Mutations in a nanobody directed at a Persephonella HEPN domain protein

The target was a HEPN domain-containing protein from Persephonella, possibly a single domain of it. The site comprised helical surface and an adjoining loop, with acidic residues around a hydrophobic patch.

Target sequence: MREDLITLAERELNEVATLLNESFCDDGLVFHHLRNGVLYLLKALAEEYNLDYEGIESISDLVALIERKTTVKFPEYMQSIIDLEDIMVPDDCTTSICYDPEMYGDILDAVENLKEFVEKEIESL

Starting nanobody (VHH) sequence: EVQLVESGGGVVQPGGSLRLSCAASGSVDNVRSMAWYRQAPGKQRELVALITSRGFTLSADSVKGRFTISRVNAKDTVYLQMNSLRPEDTALYYCYMKKREGHHNLDYWGQGTLVTVSS

Numbering is sequential along each chain and follows no antibody scheme. All structures and outcomes here came from computational prediction, and none was measured in the laboratory. Each mutant was made from, and compared with, the working design, meaning the best binder up to that point.

Mutant 1. T52S+G55P+L58R altered CDR2 of the binder, where T52 had rested against target D86, G55 had made no stable contact, and L58 had lain against target I87 and I97. Predicted affinity increased, and all three mutations were carried forward. R58 kept the leucine's contacts while adding a salt bridge to target D92 and hydrogen bonds to target Y99 and the I87 backbone. S52 only grazed the target, and P55 had no lasting partner. Arginine's pairing of a long aliphatic stem with a charged tip plausibly helped, although its effect was not isolated.

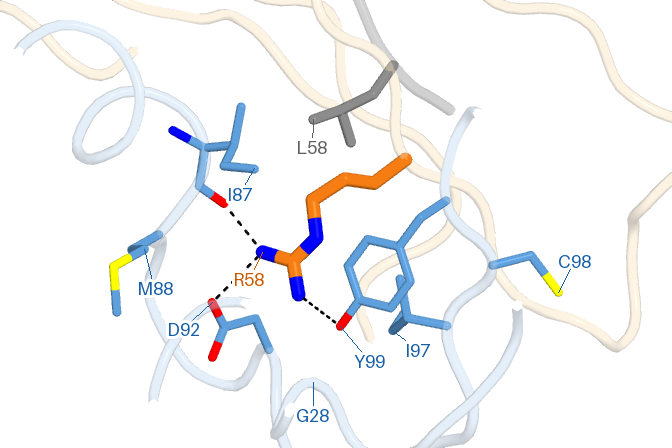
Binder L58R near target I87, D92, I97 and Y99, with the old side chain in gray, the new one in orange and target residues in blue. Throughout, dashed lines are the polar contacts of just the one model drawn; a bond that most other predictions lack is treated as absent in the text.

Mutant 2. S52Y replaced a binder serine that lightly brushed target D86 and I87. The mutant was far inferior by the score. It could not be placed reliably on the target, suggesting that a position able to hold serine or threonine lacked room for an aromatic ring.

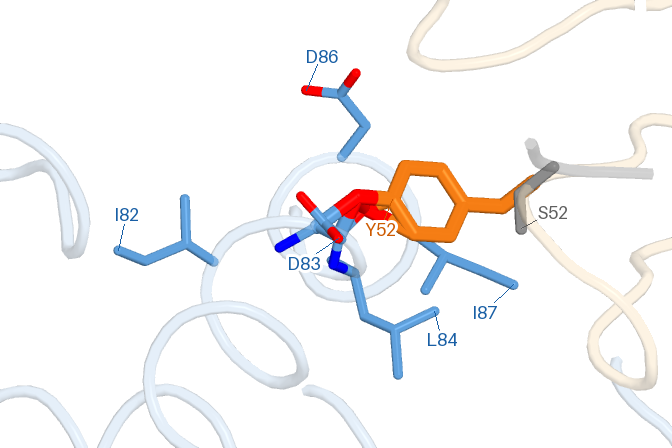
Binder S52Y with target D83, D86 and I87.

Mutant 3. L50P changed a CDR2 leucine that sat against target I87 and V89. Predicted affinity decreased sharply. Proline touched the same residues, so the local contacts did not explain the drop, although binder R32 lost its salt bridge to target D83. Proline lacks a backbone NH and may have distorted the strand leading into the loop.

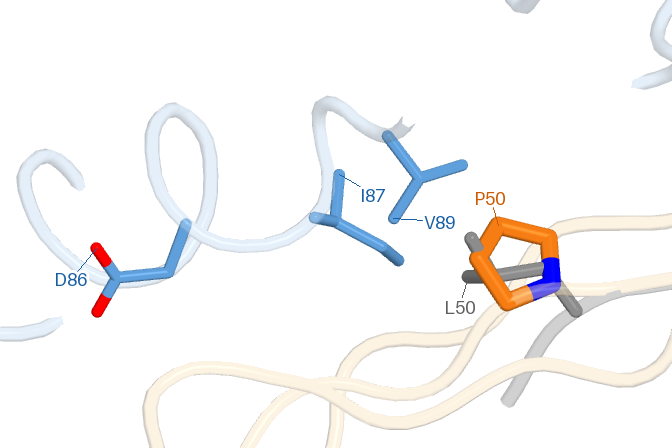
Binder L50P beside target D86, I87 and V89.

Mutant 4. R32T exchanged the CDR1 arginine that formed salt bridges with target D83 and D86. A large decrease in predicted affinity followed, and no dependable model of the complex emerged. Threonine, being short and neutral, probably could not engage this acidic pair.

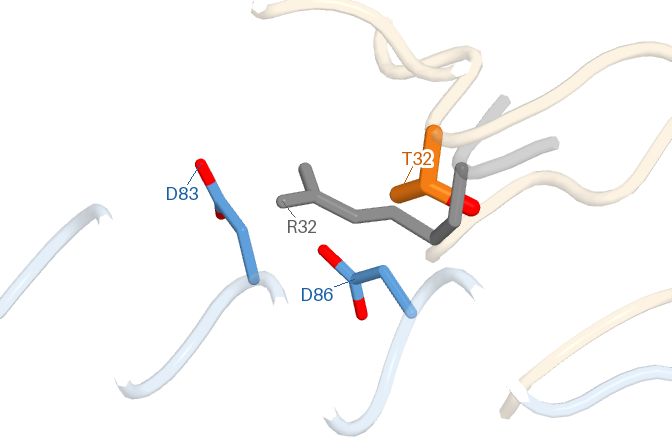
Binder R32T with target D83 and D86.

Mutant 5. S59E+R100Y+D107W spanned CDR2 and CDR3. Binder S59 had shared a backbone hydrogen bond with target C98, R100 had a hydrogen bond to target S60 and a salt bridge to target D61, and D107 had skimmed target P90. By the score, the mutant was inferior. The binder docked differently, with W107 against target P90 but neither E59 nor Y100 in stable contact. Losing the salt bridge may have contributed, but the three effects could not be separated.

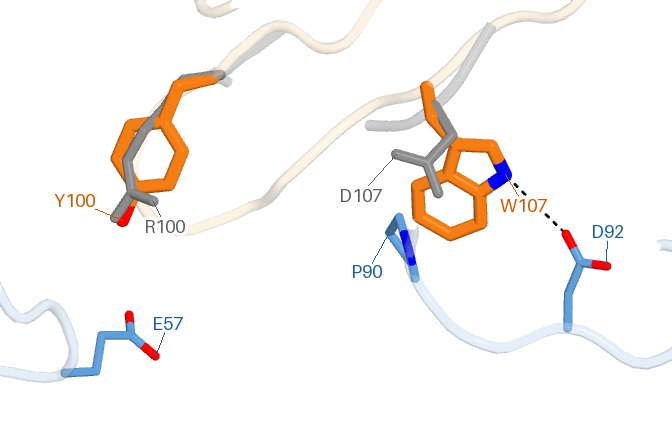
Binder R100Y and D107W near target E57, P90 and D92, with the old binder superposed on the new pose.

Mutant 6. S59I changed only the serine whose backbone bonded to that of target C98. Predicted affinity decreased. The binder shifted, I59 paired with the backbone of target S96 instead, and binder Y37 lost its hydrogen bond to the target P90 backbone. A larger side chain here may have disturbed the alignment of the two main chains.

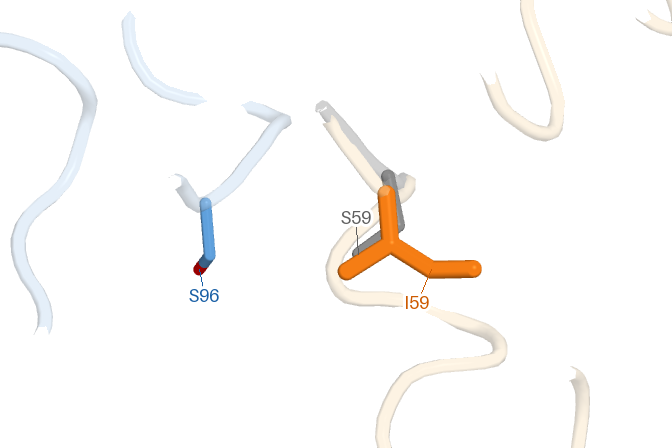
Binder S59I and target S96, with the old binder superposed on the new pose.

Mutant 7. In F56L+R58V+R100K, the original phenylalanine had contacted target D83, I87, M103 and I107, while binder R58 and R100 had formed salt bridges with target D92 and D61, respectively. The combination scored as inferior to the working design. L56 retained only target I87 and M103, V58 touched only target F31, and K100 kept only the hydrogen bond to target S60. Reduced packing and the loss of both salt bridges were likely causes.

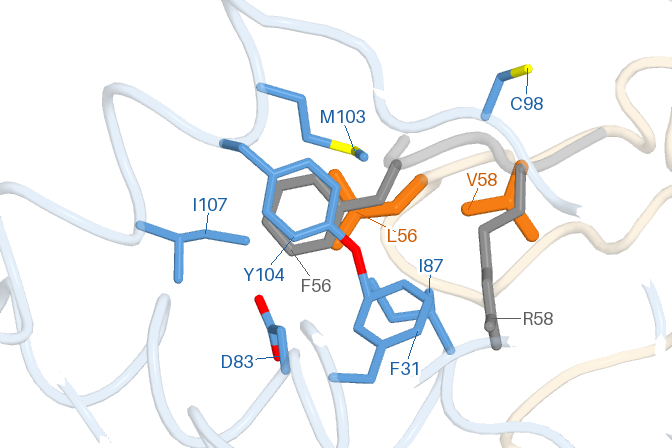
Binder R58V and F56L among target F31, I87, M103 and I107.

Mutant 8. S33A removed the hydroxyl of a CDR1 serine that hydrogen-bonded to the backbone of target D86. Predicted affinity increased, and this mutant became the working design. A33 made only glancing contact with target D86, but binder S53 now hydrogen-bonded to that aspartate, and binder R58 to target T95, while some other contacts lapsed. The benefit was probably indirect, with the smaller residue letting its neighbors settle differently.

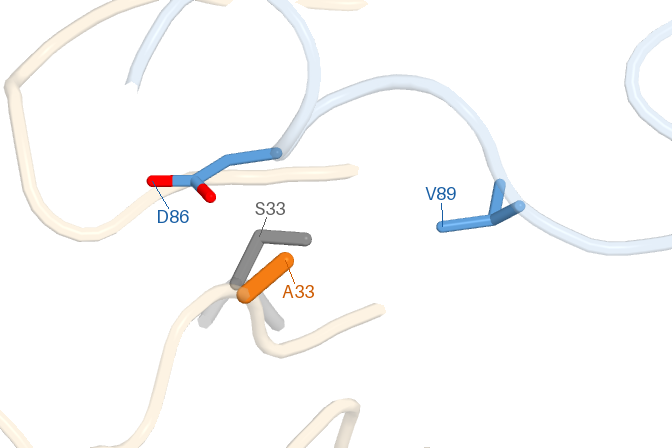
Binder S33A beside target D86 and V89.

Mutant 9. S53D substituted the CDR2 serine newly bonded to target D86. This mutant ranked as far inferior by the score. D53 held no stable contact, and binder L47 and R58 lost their contacts with target T95. A carboxylate in place of a hydrogen-bond donor was probably repelled by target D83 and D86.

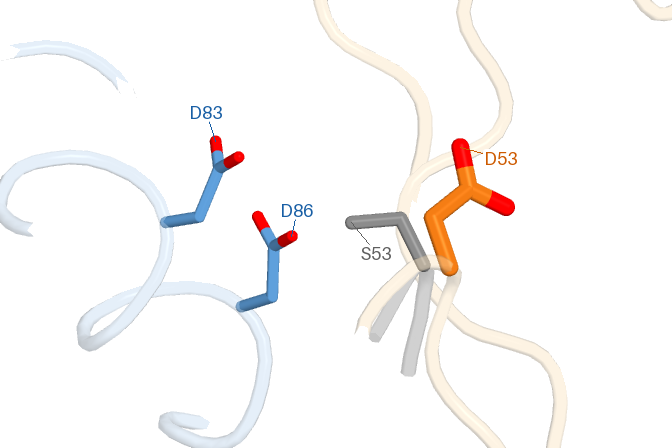
Binder S53D with target D83 and D86.

Mutant 10. R32L+F56S+R58E involved three contacting residues. Binder R32 had paired with target D83 and D86, F56 had lain against target Y99, M103 and I107, and R58 had engaged target I87, D92, T95 and I97. Predicted affinity decreased steeply, and the binding orientation became uncertain. Removing two positive charges and an aromatic ring, while placing an acid near target D92, offered several possible causes.

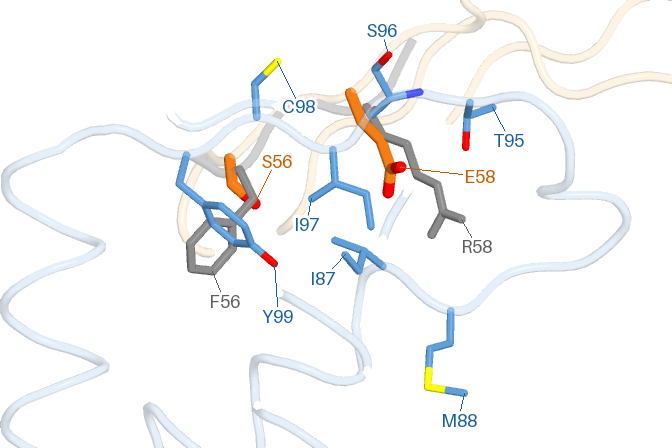
Binder R58E and F56S near target I87, T95, I97 and Y99, with the mutant overlaid on the earlier design's pose.

Mutant 11. K98V replaced the CDR3 lysine that hydrogen-bonded to the backbone of target E85 and M88. The result was a large decrease in predicted affinity, with no reliable placement of the binder. The lysine's amino group likely anchored CDR3 to backbone carbonyls, which a short nonpolar side chain cannot do.

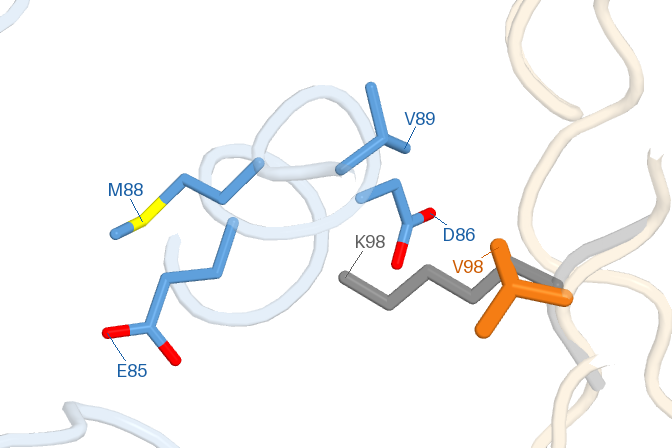
Binder K98V near target E85, D86, M88 and V89, with the mutant overlaid on the earlier design's pose.

Mutant 12. Before R54K+Y96R+D107E, binder R54 had touched target M103, Y96 had covered target V89 and P90, and D107 had just reached target P90. The score rated this mutant far inferior, and its complex could not be modelled with confidence. Y96R was the least conservative change and may have put a charge against nonpolar surface, but it was not tested alone.

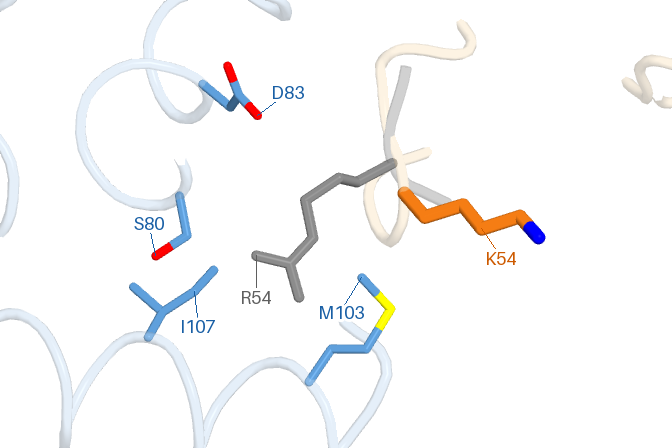
Binder R54K near target S80, D83, M103 and I107, with the mutant overlaid on the earlier design's pose.

Mutant 13. R58F exchanged the arginine that formed a salt bridge with target D92, lay along target I97, and hydrogen-bonded to target T95 and the I87 and D92 backbones. Predicted affinity decreased greatly, leaving no well-defined docking arrangement. Phenylalanine offers bulk without charge or side-chain hydrogen bonds, so the working design appeared to depend on the arginine's polar tip, and perhaps its flexibility.

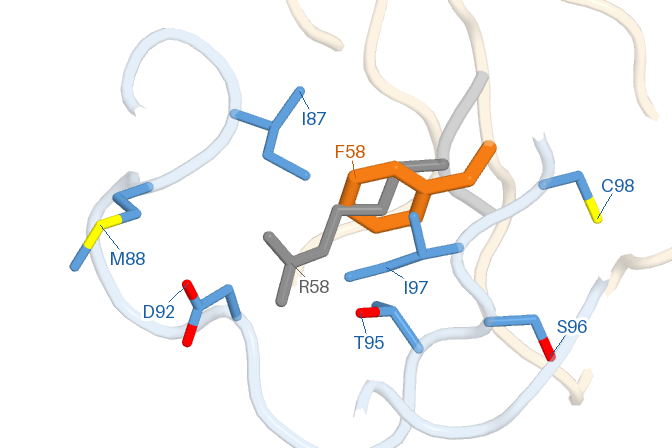
Binder R58F near target I87, D92, T95 and I97, with the mutant overlaid on the earlier design's pose.

Mutant 14. F56R exchanged the phenylalanine that rested on target Y99, M103 and I107. The mutant was superior by the score and became the working design. In a shifted pose, R56 formed salt bridges with target D83 and D106, hydrogen-bonded to the target M103 backbone, and lay against target I87, Y104 and I107. Binder R58 gained a salt bridge to target D27, while binder R32 lost its bridge to target D83. Arginine probably suited this spot because it could cover hydrophobic surface and also reach the acids at its edge.

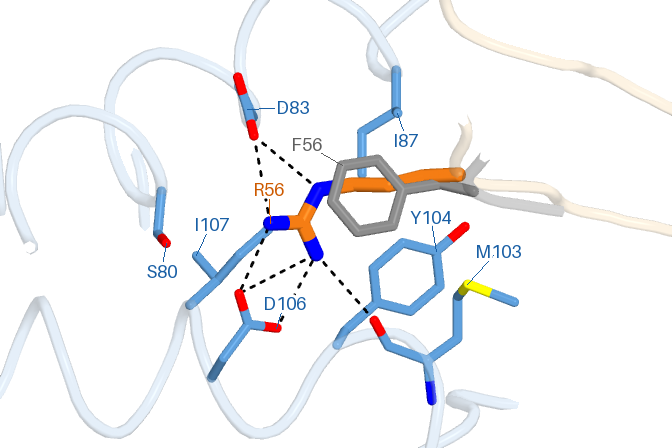
Binder F56R among target D83, I87, M103, Y104, D106 and I107, with the old binder superposed on the new pose.

Mutant 15. R32H altered the CDR1 arginine, whose salt bridge was now to target D86 alone. Predicted affinity decreased sharply, and no trustworthy pose was found. Histidine is shorter and mostly uncharged at neutral pH, so the result pointed, as the other replacements here had, to a need for reach and positive charge.

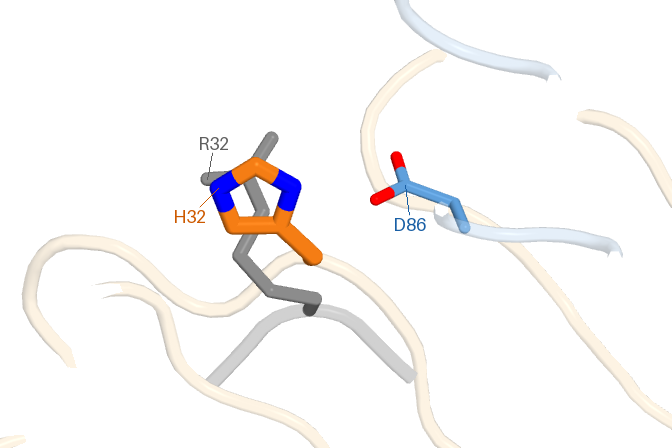
Binder R32H with target D86.

The best design overall was mutant 14, which carried S33A+T52S+G55P+F56R+L58R. It was far superior to the starting nanobody by the score, and its interface was predicted with confidence.

Final sequence: EVQLVESGGGVVQPGGSLRLSCAASGSVDNVRAMAWYRQAPGKQRELVALISSRPRTRSADSVKGRFTISRVNAKDTVYLQMNSLRPEDTALYYCYMKKREGHHNLDYWGQGTLVTVSS

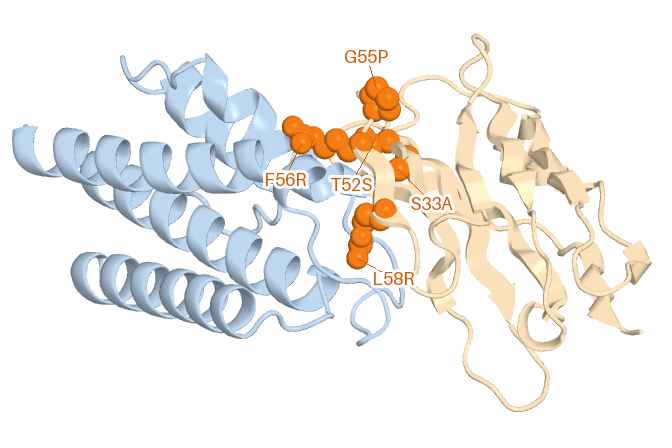
The whole final complex, with the target in pale blue, the binder in pale orange and side chains that differ from the start as orange spheres.

Against this acidic site, the predictions favored long, positively charged side chains. Single mutations supported four binder positions: R32 for target D86, R56 for target D83 and D106, R58 for target D92, and K98 for the backbone of target E85 and M88. Binder L50 and Y96 covered the hydrophobic patch of target I87, V89 and P90, and binder R100 paired with target D61, although Y96 and R100 were changed only in combinations. Small residues were preferred nearby, with alanine at binder position 33 and serine at 52, 53 and 59. The predictions disfavored neutral replacements for the basic anchors, an acid at binder position 53, a large ring at 52, isoleucine at 59 and proline at 50.